Q: How can a nanobody grip a site that mixes greasy helical patches with exposed backbone along a strand and glycine-rich loops? The target is a bacterial Roadblock/LC7 domain-containing protein.

Target sequence: MSTAVSPDGARSAVEKLRDICADLRSCAIVGADGEVLAMSSENGWGAPVEQLWRAADEAGGGEVLQVHVATGGGELFAARSHEGGATAVATTNRFALASLMFCDLRAVLRDLELVAGPAPEGGDR

Starting nanobody: QVQLQESGGGLVQAGGSLRLSCAVSGIIVSDSLMYWYRQAPGKQRELVAIILNDGRIYYADSAKGRFTISRDNTKNTVYLQMDNLKPEDTAVYYCNAFDLVDSYWGQGTQVTVSS

Computed backbone of the complex, before any changes:
């Protein structure tokens, strides 16, 4: 059972990404079931990105810890926490440095793990 | 102005094949993430296949082994080859282009598979 990520923790992670990530256009924290827990702004990319991540993870047998996609409109970076409880997703303008982006994503995921408690049994308190 | 036009749907017997096309204008398909979705009557729209701008391909479980997504960059067109069709594949099929800024949809093409 994954560590549960609270809405407040997810919002803090979004705020931190906006503060530390130089090339960030938008970002979101996605829970283990694919639900968006927090995002930097409303936009049309949430569902397509969630479906891409789910399909890629299924193809990788649950071993996929990060994805990078470069398009004509910008770049997408997604990383999953060590416990598999959350995914941090970021979009950037073109030519963002992937190693720096993943470093930032892993940093906020680590912060989420540090503040998250054990998952509540069967439901939230 | 971005336009996506699906075609190639129709009525087919179970076990048959259809090839859907999505002709795209206003954007370059090889610079976008291209999706096929389908929606059966009374059901939620569901993913069928994705082809990434760099050519990586992913399929939903319902499509694996029977459907093939492909792209022709010179025609700016994405295809969905559907083989061994089943009545459960009956749906409106939609093409979607996503470039991390905007999401664009076609009008859909009806696929009907009779037993």

A: Nonpolar patches call for close packing, while backbone that is shielded from water needs hydrogen-bond partners. Every structure and outcome here is computed, and nothing is measured. Numbering runs sequentially along each chain, with no antibody scheme. Edits are always to the binder, and each design starts from the best so far, the template.

Q: What comes of serine 30 to histidine with leucine 52 to alanine?

A: Computed binding goes up, and this becomes the template. Binder position 52 gives up its packing against target Leu52, while position 30 has no steady contact before or after. The contacts don't explain the gain.

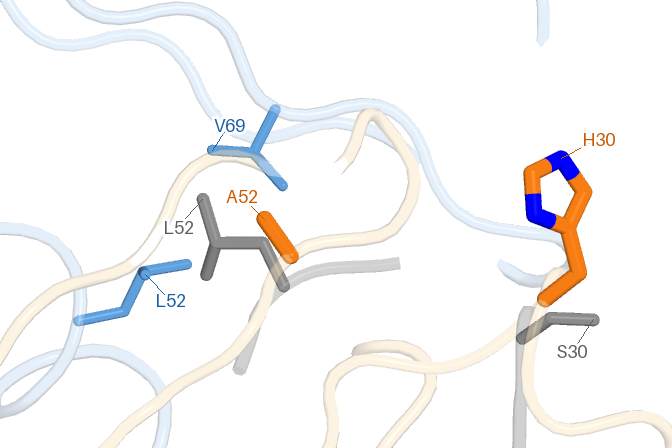
Leucine 52 to alanine and serine 30 to histidine, with old side chains gray, new ones orange, and target Leu52 and Val69 blue. Throughout, dashed lines are the polar contacts of just the one model drawn; only those that persist from model to model count as bonds in the text.

Q: And tyrosine 35 to isoleucine, arginine 56 to glutamine and serine 103 to glycine?

A: The set is predicted to be very harmful, leaving no reliable binding arrangement. In the template, Tyr35 and Arg56 hydrogen-bond to the backbone of target Pro48 and His68, respectively. Isoleucine has no hydroxyl to make the first bond, which may contribute.

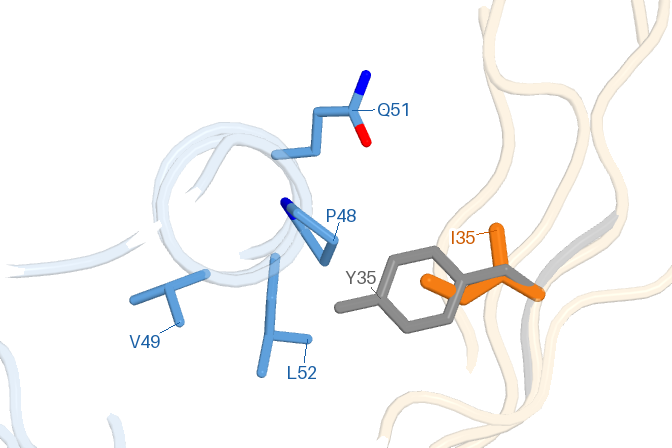
Tyrosine 35 to isoleucine, overlaid on the template pose near target Pro48.

Q: What about leucine 100 to glycine, valine 101 to phenylalanine and serine 103 to aspartate?

A: Computed binding goes down. The template's Leu100 rests against target Thr71, Gly74, Glu75 and Leu76. The edited binder sits differently, with Phe101 on target Arg106 and Asp103 on target Arg110. Losing leucine may unanchor the CDR3 loop.

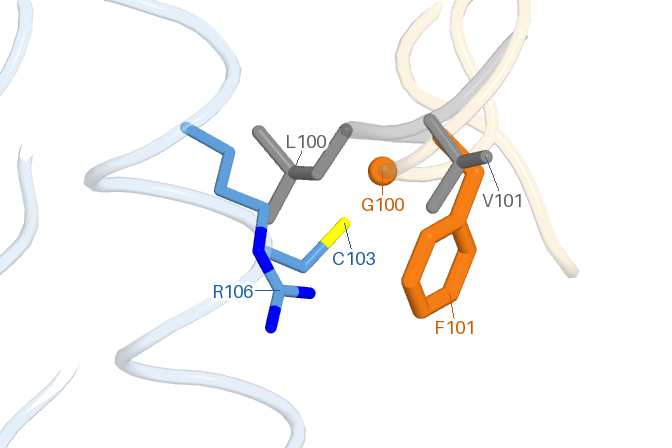
Leucine 100 to glycine and valine 101 to phenylalanine near target Cys103 and Arg106, with the old binder overlaid on the new pose.

Q: Leucine 33 to glutamate, arginine 56 to serine and aspartate 99 to glutamate?

A: These are predicted to diminish binding greatly, and the complex becomes uncertain. Leu33 covers target Leu52, Val69 and Thr71, a mostly nonpolar patch where burying a charge is probably costly. Serine may also fall short of the target backbone that Arg56 reaches.

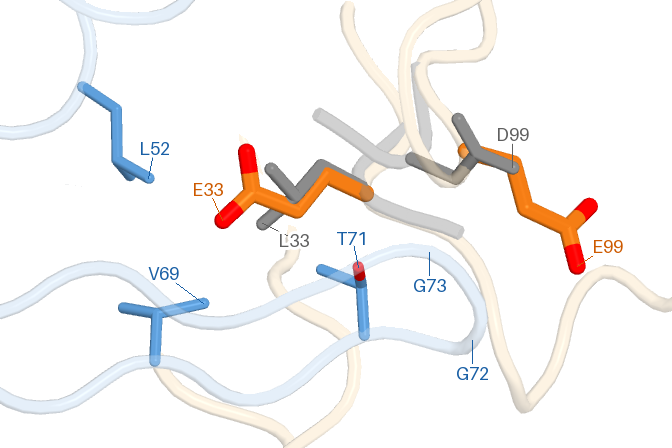
Aspartate 99 to glutamate and leucine 33 to glutamate, overlaid on the template pose near target Val69 and Thr71.

Q: How do tyrosine 35 to phenylalanine, aspartate 99 to asparagine and leucine 100 to serine fare?

A: They are predicted to be harmful. Phe35 still touches target Pro48 but loses the hydrogen bond. Asn99 gains a backbone bond to target Gly73, and Ser100 bonds to target Thr71 and Gly74 but leaves target Leu76. The new bonds apparently fail to repay the losses.

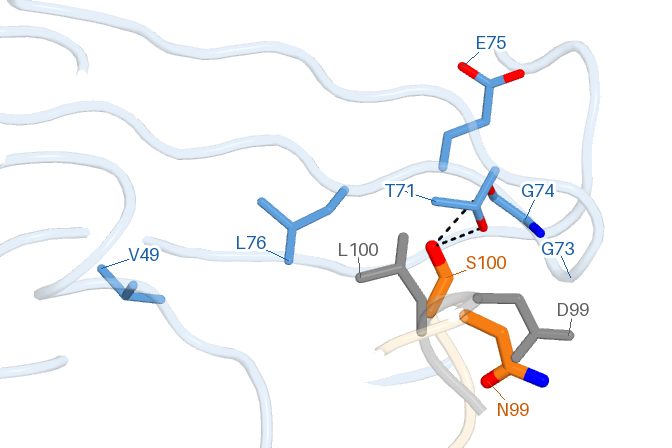
Leucine 100 to serine and aspartate 99 to asparagine beside target Thr71, Gly73 and Gly74.

Q: Aspartate 31 to threonine, tyrosine 58 to phenylalanine and aspartate 99 to valine?

A: Computed binding goes down sharply, with no dependable placement. Both aspartates bond through their backbones, to target Gly72 and Thr71 respectively. Side chains that branch close to the backbone might distort those loops, though the edits aren't separated.

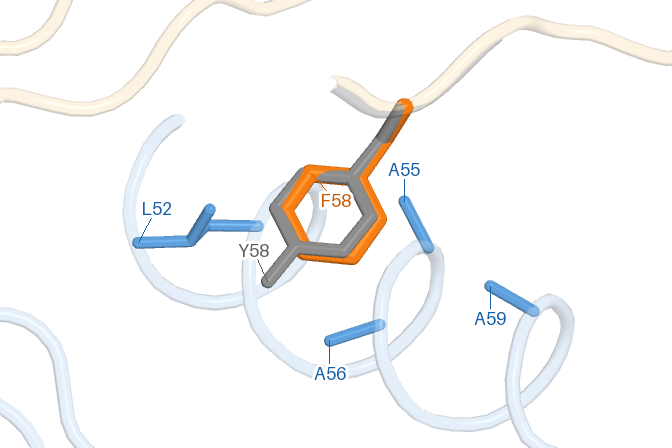
Tyrosine 58 to phenylalanine, overlaid on the template pose near target Leu52 and Ala55.

Q: What follows from aspartate 31 to asparagine, arginine 56 to glutamine and tyrosine 58 to isoleucine?

A: Together they are predicted to boost binding, and all three enter the template. The binder shifts. Asn31 bonds to target Thr71 and Gly73, His30 takes over the backbone bond to target Gly72, and Gln56 reaches the backbone of target Ala70 as well as His68. Ile58 covers less helix than tyrosine, keeping target Ala55. Neutral amides both donate and accept hydrogen bonds, which plausibly suits exposed backbone.

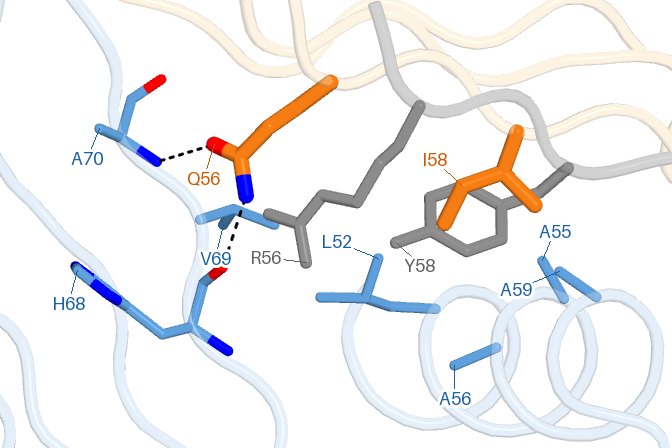
Tyrosine 58 to isoleucine and arginine 56 to glutamine with target Ala55, His68 and Ala70.

Q: Leucine 33 to isoleucine with aspartate 54 to glutamate?

A: The pair is predicted to be harmless but brings no gain, so the template stays. Ile33 keeps target Val69 while losing target Leu52 and Thr71, suggesting that those two contacts are dispensable. Position 54 has no steady partner either way.

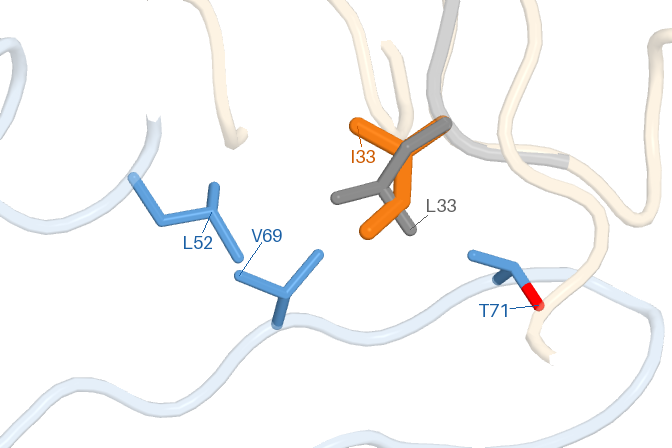
Leucine 33 to isoleucine with target Leu52, Val69 and Thr71.

Q: And asparagine 31 to leucine, isoleucine 58 to methionine and valine 101 to isoleucine?

A: Computed binding drops steeply, and no convincing complex emerges. Leucine cannot reproduce Asn31's side-chain bond to the backbone of target Gly73, one possible cause.

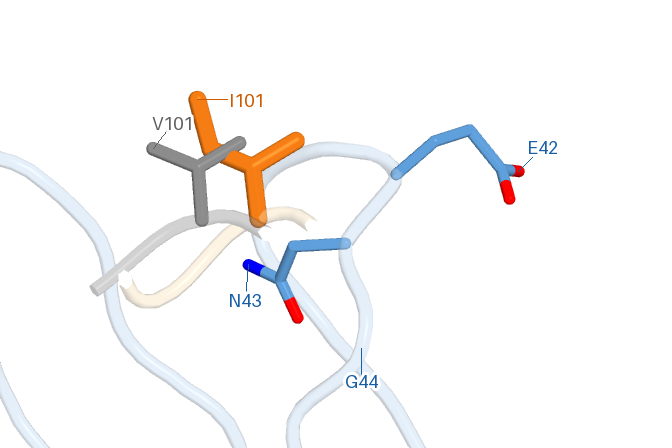
Valine 101 to isoleucine, overlaid on the template pose near target Asn43 and Gly44.

Q: Tyrosine 35 to proline with valine 101 to phenylalanine?

A: This is predicted to be very harmful, and the binder's position is unresolved. Proline removes the ring and hydroxyl that meet target Pro48 and may disrupt the binder's own strand. Phenylalanine might also disturb position 101's backbone bond to target Gly44.

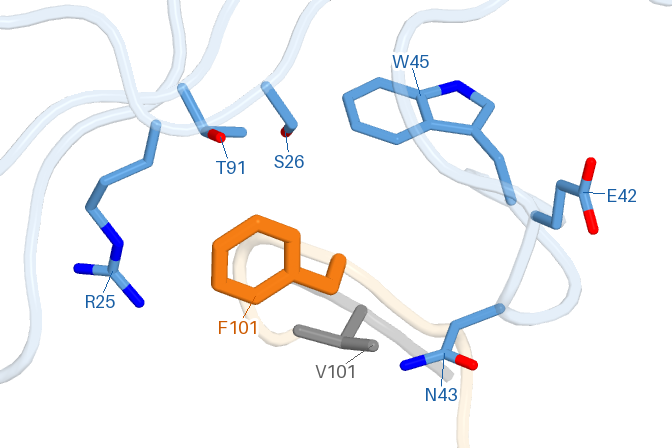
Valine 101 to phenylalanine near target Asn43 and Trp45.

Q: What about histidine 30 to serine, glutamine 56 to asparagine and serine 103 to glutamate?

A: They are predicted to diminish binding greatly. Position 30 lets go of target Gly72, and position 56 loses target His68, Val69 and Ala70, while position 103 still only grazes target Pro48. Asparagine keeps the amide but is one carbon shorter, so reach probably matters.

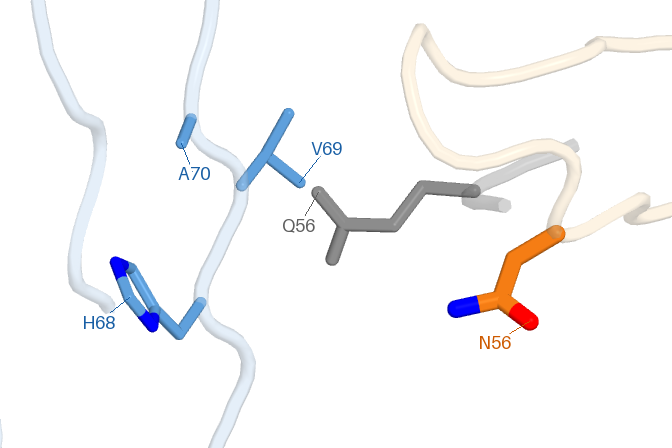
Glutamine 56 to asparagine beside target His68, Val69 and Ala70.

Q: Alanine 52 to proline with tyrosine 59 to asparagine?

A: Computed binding goes far down. Binder position 52, which in this template touches target Val69, loses that contact, and position 59 stops brushing target Glu58. Tyr35 also parts from target Pro48. Proline may reshape CDR2, with effects across the interface.

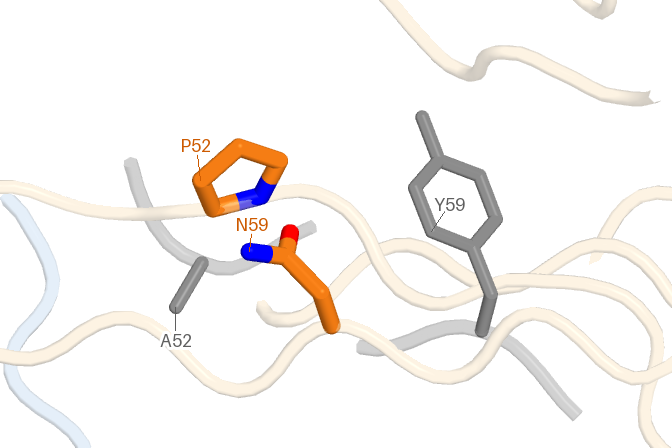
Alanine 52 to proline and tyrosine 59 to asparagine, with the old binder overlaid on the new pose and no target residue close enough to draw.

Q: How about asparagine 53 to methionine and phenylalanine 98 to threonine?

A: The combination is predicted to be very harmful, yielding no trustworthy arrangement. Methionine cannot replace Asn53's bond to the backbone of target Ala70, and threonine offers target Pro48 much less surface than a ring. Either loss could matter.

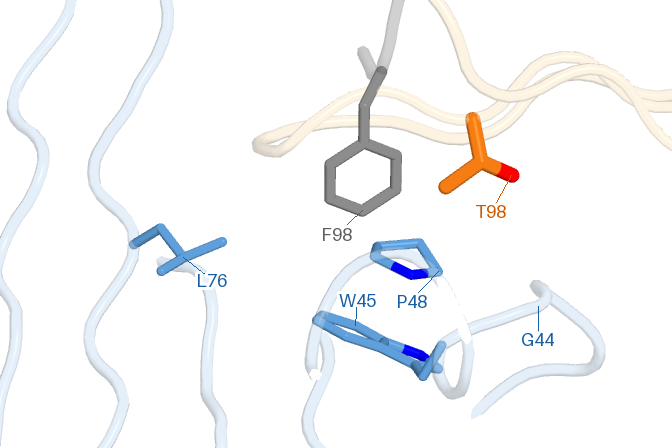
Phenylalanine 98 to threonine near target Trp45, Pro48 and Leu76.

Q: Leucine 33 to proline, alanine 52 to methionine and phenylalanine 98 to histidine?

A: Computed binding falls sharply, with no clear docking. Leu33 and Ala52 share target Val69, and Phe98 lies on target Pro48. A backbone kink, extra bulk and a more polar ring could each upset this nonpolar fit.

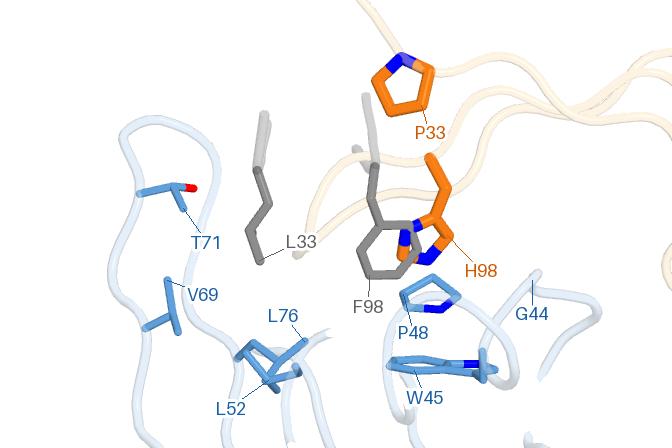
Phenylalanine 98 to histidine and leucine 33 to proline near target Pro48 and Val69.

Q: Tyrosine 35 to arginine with alanine 52 to serine?

A: These are predicted to diminish binding severely, leaving the placement in doubt. Both bring more polar groups toward nonpolar partners, target Pro48 and Val69, which probably cannot compensate for the water those groups shed.

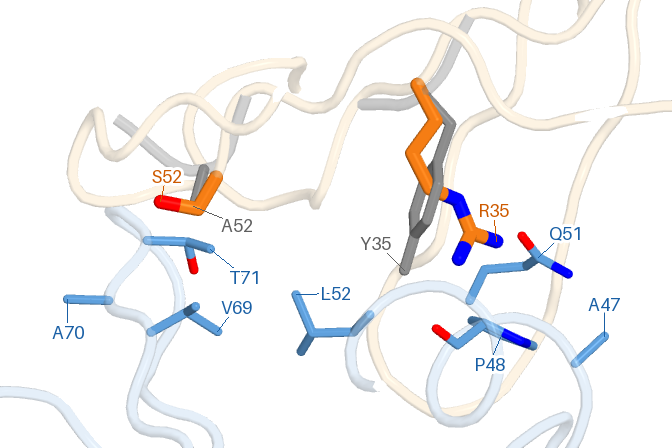
Tyrosine 35 to arginine and alanine 52 to serine, overlaid on the template pose near target Pro48 and Val69.

Q: And tyrosine 35 to methionine with isoleucine 50 to glutamate?

A: Computed binding goes down steeply, and no reliable complex forms. Ile50 lies against target Leu52, likely a poor neighbor for a carboxylate, and methionine lacks the hydroxyl that bonds to target Pro48.

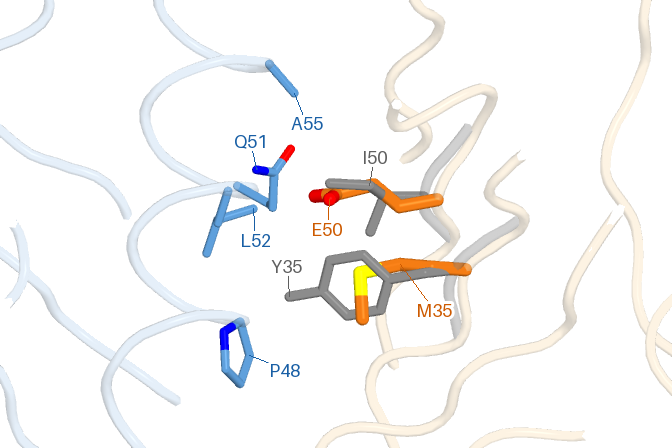
Tyrosine 35 to methionine and isoleucine 50 to glutamate, overlaid on the template pose near target Pro48 and Leu52.

Q: Glutamine 56 to valine with leucine 100 to lysine?

A: This pair is predicted to be very harmful, with no settled fit. Valine cannot make Gln56's bonds to target His68 and Ala70, and lysine brings a charge where leucine meets target Gly74 and Leu76. Both mismatches may count.

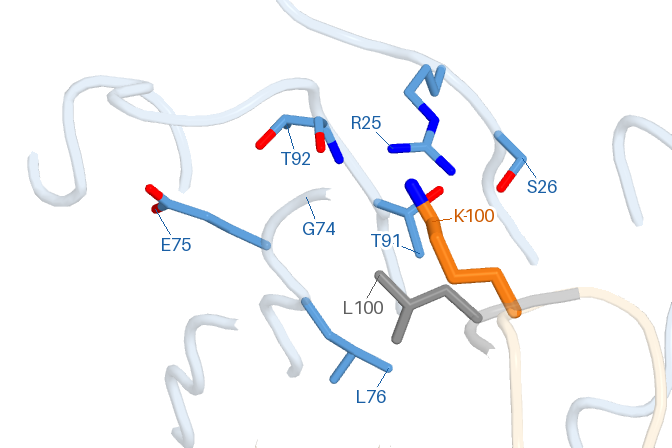
Leucine 100 to lysine, overlaid on the template pose near target Gly74 and Leu76.

Q: What about isoleucine 50 to leucine with serine 103 to glycine?

A: The pair is predicted to be helpful and joins the template. Position 50 leaves target Leu52 and just brushes target Ala55, while Gly103 grazes target Gly44 and Pro48. The gain may be indirect: Tyr35 trades target Pro48, hydrogen bond included, for packing against target Gln51, Asn96 bonds to that same glutamine, and Ile58 reaches target Ala59.

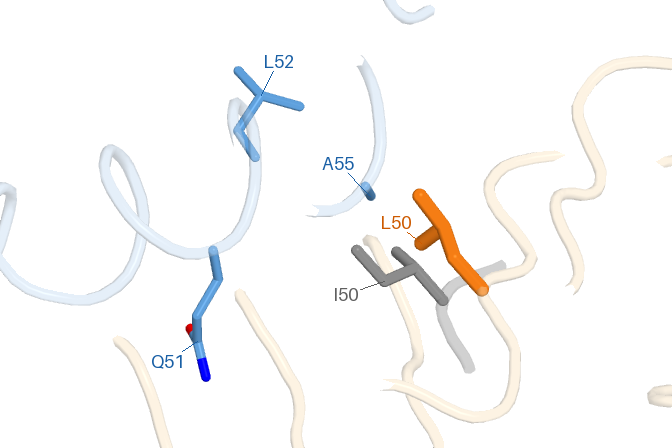
Isoleucine 50 to leucine with target Gln51, Leu52 and Ala55.

Q: Which design comes out best overall?

A: That one, with computed binding far above the start and a confidently predicted interface. It carries His30, Asn31, Leu50, Ala52, Gln56, Ile58 and Gly103.

Its sequence: QVQLQESGGGLVQAGGSLRLSCAVSGIIVHNSLMYWYRQAPGKQRELVALIANDGQIIYADSAKGRFTISRDNTKNTVYLQMDNLKPEDTAVYYCNAFDLVDGYWGQGTQVTVSS

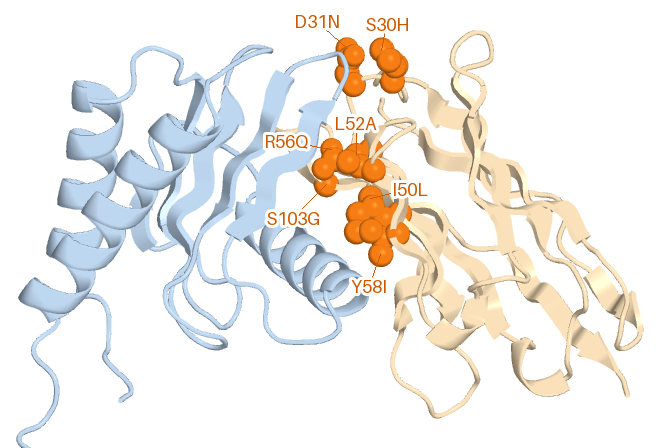
The final complex, with the target pale blue, the binder pale orange and side chains that differ from the start as orange spheres.

Q: So what does this target want from a binder?

A: The predictions favor hydrogen bonds along the target stretch from His68 to Gly73, supplied by the binder's His30 backbone and its amide residues Asn31, Asn53 and Gln56, the last apparently needing its full length. The binder's CDR3 adds bonds to target Asn43 and Gly44.

They also favor nonpolar cover: leucine or isoleucine at binder position 33 on target Val69, Ile58 on target Ala55 and Ala59, Phe98 on target Trp45, Pro48 and Leu76, and Leu100 on target Gly74 and Leu76. Binder Tyr35, Tyr37 and Asn96 meet target Gln51, and every design that replaces Tyr35 fares worse.

The predictions disfavor charges on the nonpolar patches, prolines at binder positions 33, 35 and 52, and greasy replacements for the bonding amides. Because every design combines edits, each single-position preference remains an inference.